Researcher: The target is pyrroline-5-carboxylate reductase from Alphaproteobacteria. Its site combines basic side chains, exposed backbone and a hydrophobic helical patch. The binder is a nanobody, numbered sequentially.

Target sequence: MNIGFIGAGGMAKALAGKWAAKHEVMLSGRDLDKTQDAAASLGVRAGTAQEATRFGDVIVLATRWEDVFSAIENAGGPAAFEGKTVIDINNPVSIETFRTTRENGGSLTQAIADALPGSKVAKAFNMAQVAVWEDPDMIYDGRQLVTLYTSDEEIEETVAGLIADVGSEPLRLGSNAHAYQLEAAAAIVIKFLFAGRDPHTVFNFIQPEVKAIW

Starting nanobody: QVQLVESGGGSVQAGGSLRLSCAASGSTSSIEAMAWFRQAPGKGREGVAVIDDPKLLSDAVKGRFTISQDNAKNTLYLQMNSLKPEDTAMYYCAASTEDDDVFDWFFAENYAYWGQGTQVTVSS

Modeller: The structures and binding outcomes here are all computed, not measured.

Researcher: Does Val50Leu/Phe106Glu favour or disfavour binding?

Modeller: It strongly disfavours predicted binding, leaving no reliable pose. Both original residues touch target Phe194, and binder Phe106 also meets target Ile95 and Ile190. Burying a charge there is probably costly, though either replacement could contribute.

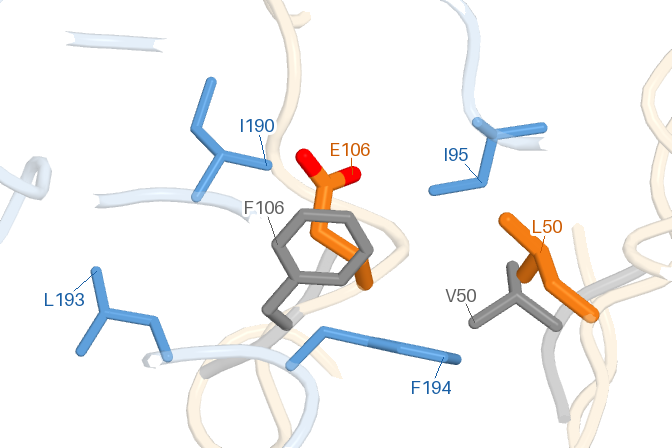
Val50Leu/Phe106Glu, with old side chains gray, new ones orange, and target Ile95, Ile190 and Phe194 blue. Dashes in these pictures mark polar contacts in a single prediction; only those that persist from model to model count as bonds in the text.

Researcher: What happens with Ser58Asp/Asp104Arg?

Modeller: Predicted binding stays put, so the starting design remains. Binder position 104 trades a hydrogen bond to target Val130's backbone for a salt bridge with target Glu66, but approaches positive target Arg64. Position 58 loosens against target Phe194. These changes may cancel.

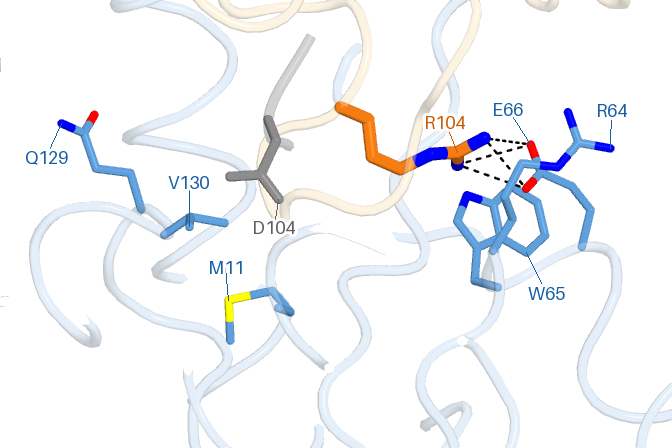
Asp104Arg beside target Arg64, Trp65, Glu66 and Val130.

Researcher: Does binding survive Asp104Gln intact?

Modeller: Yes, and it is predicted to improve, making this the current lead. Glutamine hydrogen-bonds to the backbone of target Ala128 as well as Val130, and rests against target Met11, Gln129 and Val130. A longer, neutral amide seems to suit this uncharged surface.

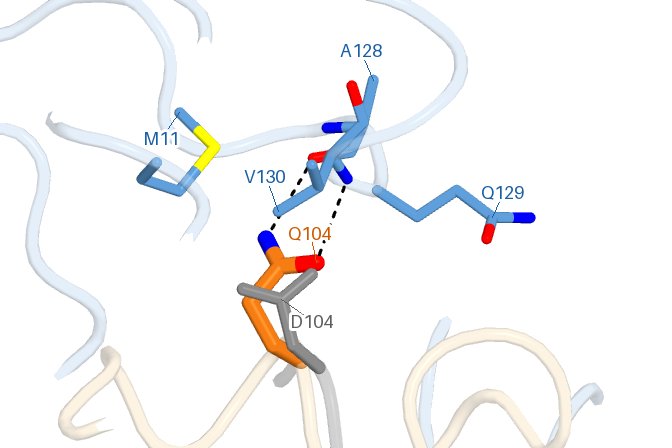
Asp104Gln beside target Met11, Ala128, Gln129 and Val130.

Researcher: Is Asp100Leu/Asn110Ser likely to gain or lose affinity?

Modeller: It is expected to lose a great deal, with no dependable pose. Leucine's side chain cannot reproduce binder Asp100's hydrogen bonds to the backbone of target Gly10 and Met11. That is the likelier cause, since binder Asn110 only grazes the target.

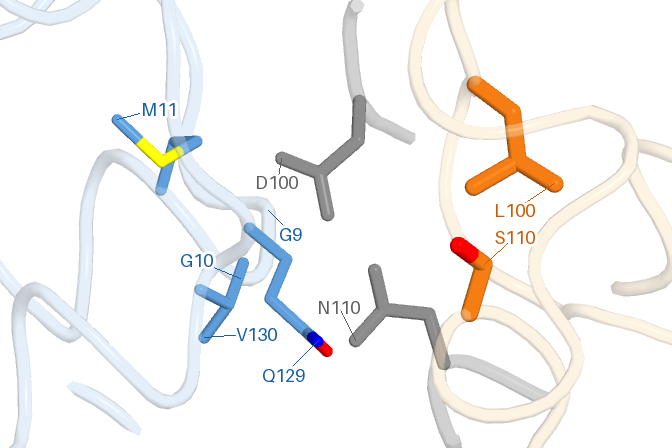
Asp100Leu/Asn110Ser, laid onto the earlier pose, near target Gly10, Met11 and Gln129.

Researcher: Does Asp100Gly bind more strongly than the current lead?

Modeller: No, modelled binding weakens sharply. Glycine gives up those same hydrogen bonds and merely brushes target Arg64. A new backbone bond from binder Asp99 to target Gly10 apparently cannot compensate in this design.

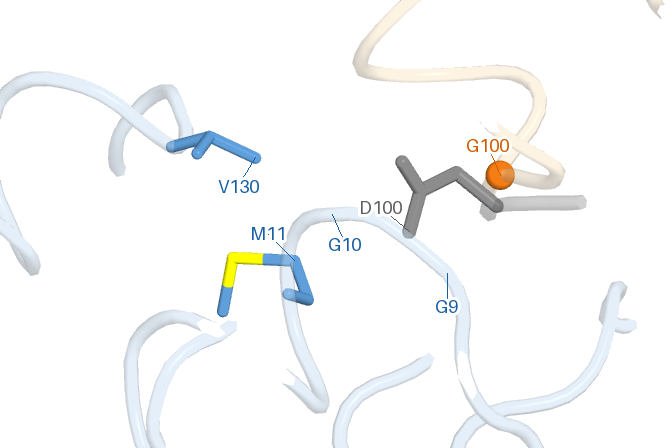
Asp100Gly beside target Gly9, Gly10 and Met11.

Researcher: Does Asp100Leu/Phe103Tyr favour or disfavour binding?

Modeller: It heavily disfavours predicted binding, and no trustworthy pose emerges. Besides removing the aspartate, it adds a hydroxyl to a ring nestled among target Ala186, Val189 and Ile190. The tyrosine's own effect cannot be separated out.

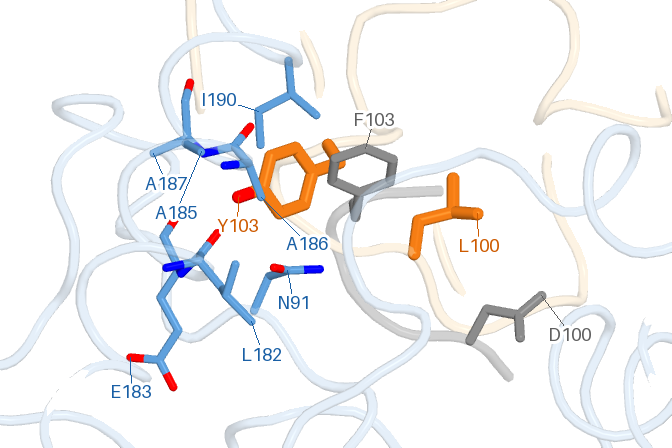
Asp100Leu/Phe103Tyr, laid onto the earlier pose, near target Asn91, Ala186 and Ile190.

Researcher: What happens with Leu57Tyr/Glu98Asp/Glu109Ser?

Modeller: Predicted binding increases, and all three carry forward. Binder Asp98 keeps the salt bridge to target Lys13, Ser109 gains a hydrogen bond to target Gln129, and Tyr57 skims target Phe194. The pose also shifts, pairing binder Asp59's backbone with target Phe194's, so no single replacement earns the credit.

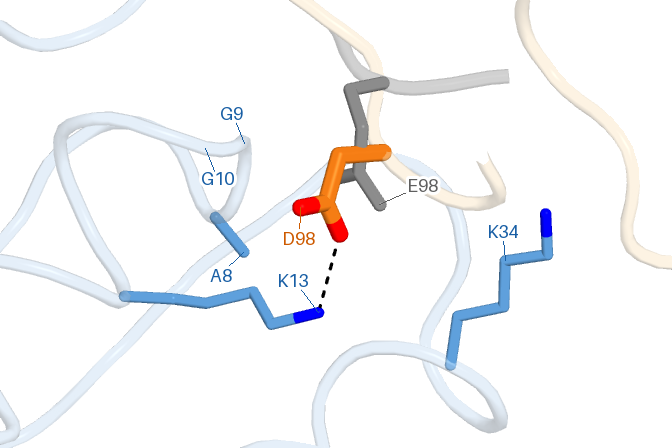
Glu98Asp beside target Gly10 and Lys13.

Researcher: Does binding survive Ser58Thr/Thr97Glu/Ala108Pro intact?

Modeller: Yes, it improves in the prediction, and this candidate becomes the current lead. Binder Thr58 sits more fully against target Phe194, and Glu97 makes a backbone hydrogen bond to target Lys34. The proline has no lasting contact but might stiffen CDR3. Their separate shares are unknown.

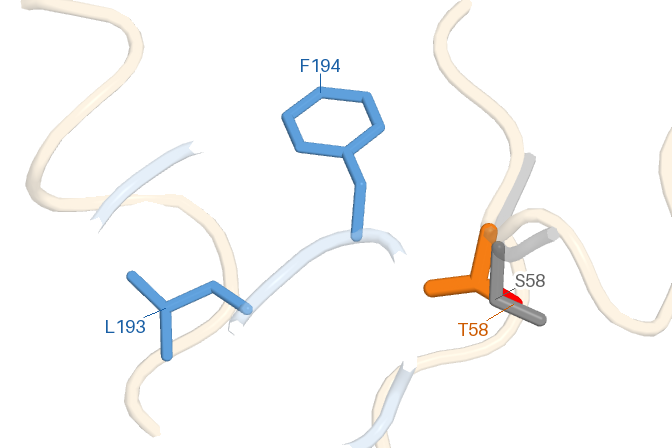
Ser58Thr beside target Leu193 and Phe194.

Researcher: Is Tyr57Leu/Phe103Leu/Phe106Leu likely to gain or lose affinity?

Modeller: A large loss is predicted. Binder Leu103 misses target Asn91, Ala186 and Val189, which phenylalanine reaches, while positions 57 and 106 stay beside target Phe194. An underfilled pocket at 103 is plausible, though that replacement is not isolated.

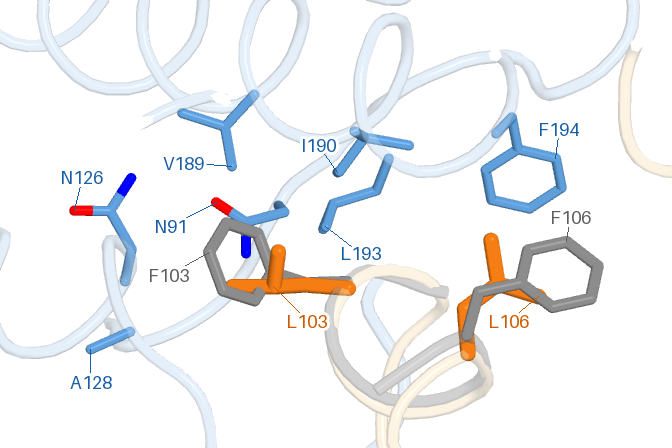
Phe103Leu/Phe106Leu beside target Val189, Ile190, Leu193 and Phe194.

Researcher: Does Trp105Tyr bind more strongly than the current lead?

Modeller: No, computed binding roughly matches, and tryptophan stays. Either ring makes only glancing contact with target Arg64, suggesting that little depends on which is present.

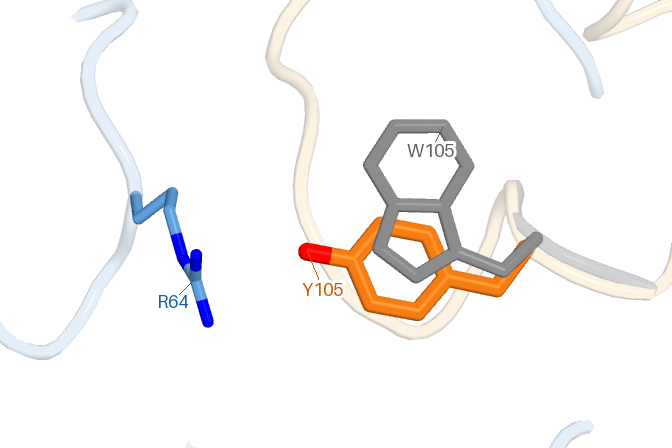
Trp105Tyr beside target Arg64.

Researcher: Does Asp100Gly/Phe107Tyr favour or disfavour binding?

Modeller: It favours predicted binding, and both join the current lead. Binder Gly100 loses the bonds to target Gly10 and Met11 but keeps its backbone bond to target Arg64. Binder Tyr107 still meets target Gln129 and Leu193, though no longer Pro199. These contacts don't explain the gain. Since Asp100Gly alone fares badly in the earlier design, the tyrosine or the intervening replacements may change its cost.

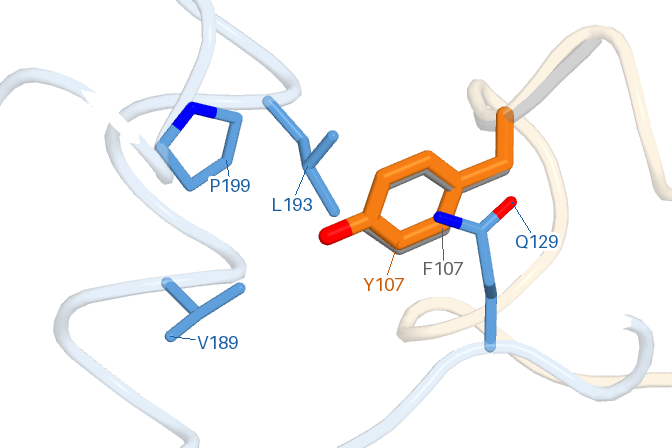
Phe107Tyr beside target Gln129, Leu193 and Pro199.

Researcher: What happens with Val102Asn?

Modeller: Predicted binding decreases steeply. Valine lies against target Ile95, Ile190 and Phe194, whereas asparagine hydrogen-bonds to target Arg64 instead. That polar bond seems a poor exchange for covering the hydrophobic patch.

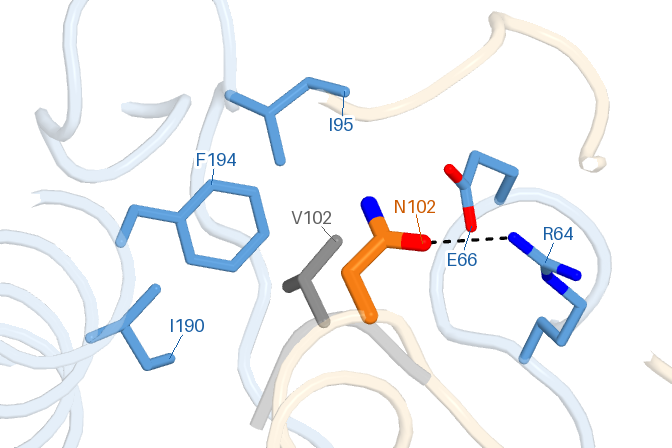
Val102Asn beside target Arg64, Ile95, Ile190 and Phe194.

Researcher: Does binding survive Asp52Tyr/Leu56Ile/Phe106Asn intact?

Modeller: No, it weakens greatly in the model. Binder position 52 loses its salt bridge to target Arg64, 56 loses target Ile95, and 106 leaves target Phe194 for Leu193. Lost charge pairing and lost hydrophobic contact may both matter.

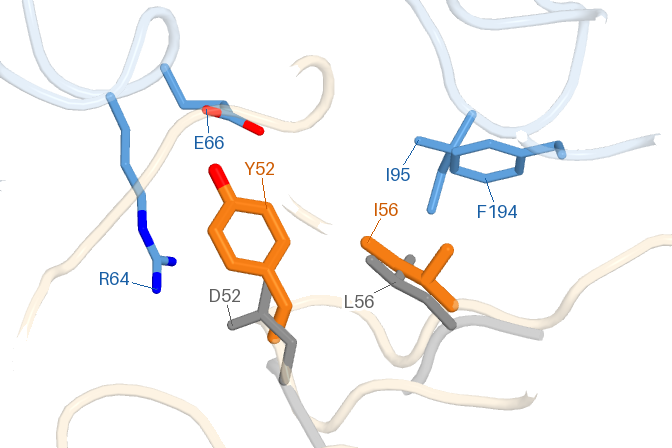
Asp52Tyr/Leu56Ile beside target Arg64, Ile95 and Phe194.

Researcher: Is Tyr57Lys/Phe103Trp likely to gain or lose affinity?

Modeller: It is expected to lose heavily. The tryptophan contacts target Met11, Asn91 and Asn126, abandoning Ala186 and Val189, while the lysine only grazes target Ile95. The pose shifts, and binder Leu56 and Thr58 leave target Phe194. The larger ring may not fit, though the lysine could contribute.

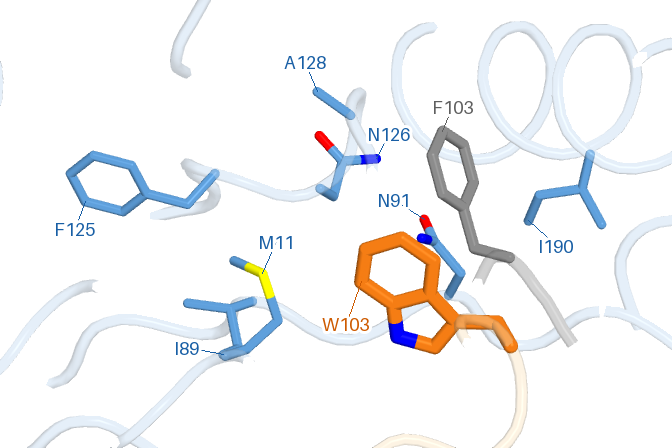
Phe103Trp beside target Met11, Asn91, Asn126 and Ile190.

Researcher: Does Ser30Lys bind more strongly than the current lead?

Modeller: No, predicted binding is about level, so serine stays. Its backbone hydrogen bond to target Lys34 fades to a light touch with lysine, suggesting that bond is dispensable.

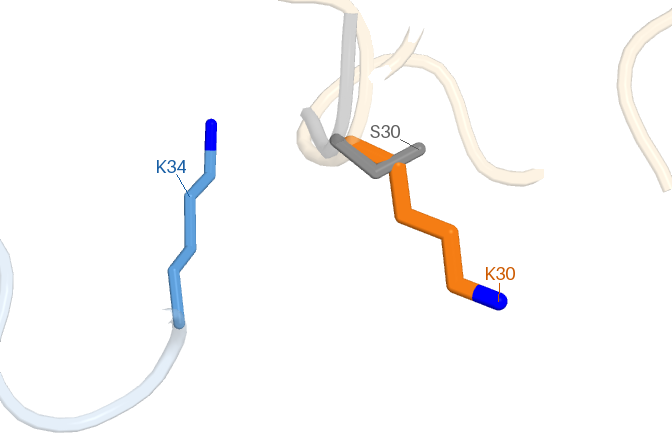
Ser30Lys beside target Lys34.

Researcher: Does Gln104Glu favour or disfavour binding?

Modeller: It strongly disfavours modelled binding. Glutamate still touches target Val130 but loses the hydrogen bonds to the target backbone at Ala128 and Val130. Although similar in shape to glutamine, it cannot donate hydrogen bonds, which probably explains the loss.

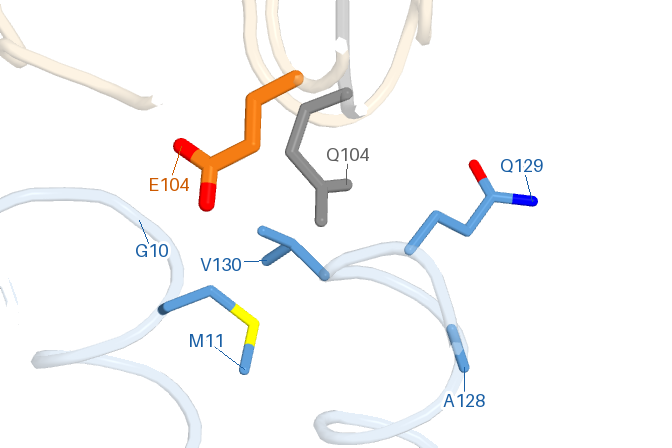
Gln104Glu beside target Ala128, Gln129 and Val130.

Researcher: Which design is best overall?

Modeller: The one carrying Leu57Tyr/Ser58Thr/Thr97Glu/Glu98Asp/Asp100Gly/Asp104Gln/Phe107Tyr/Ala108Pro/Glu109Ser. It is predicted to bind far better than the start, with a confidently modelled interface.

Final sequence: QVQLVESGGGSVQAGGSLRLSCAASGSTSSIEAMAWFRQAPGKGREGVAVIDDPKLYTDAVKGRFTISQDNAKNTLYLQMNSLKPEDTAMYYCAASEDDGDVFQWFYPSNYAYWGQGTQVTVSS

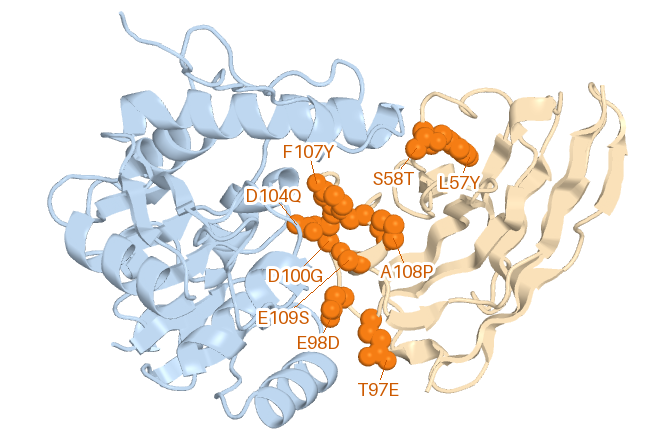
The final complex, with the target pale blue, the binder pale orange and side chains that differ from the start as orange spheres.

Researcher: What does this target want from a binder?

Modeller: The predictions favour hydrophobic cover over target Ile95, Ile190 and Phe194, shared among binder Leu56, Thr58, Val102 and Phe106, with binder Phe103 reaching target Ala186 and Val189. They favour a neutral amide at binder position 104 to bond with the target backbone. Acidic binder residues 32, 52, 98 and 99 complement the target's basic cluster of Lys13, Arg30, Lys34 and Arg64.

In the binder, they argue against asparagine at 102 and an acid at 104. Less certainly, since these come with other replacements, they disfavour polar residues at 106, leucine at 100, and leucine, tyrosine or tryptophan at 103. Glycine at 100 appears to depend on the surrounding design, so it is best kept with the replacements that accompany it here.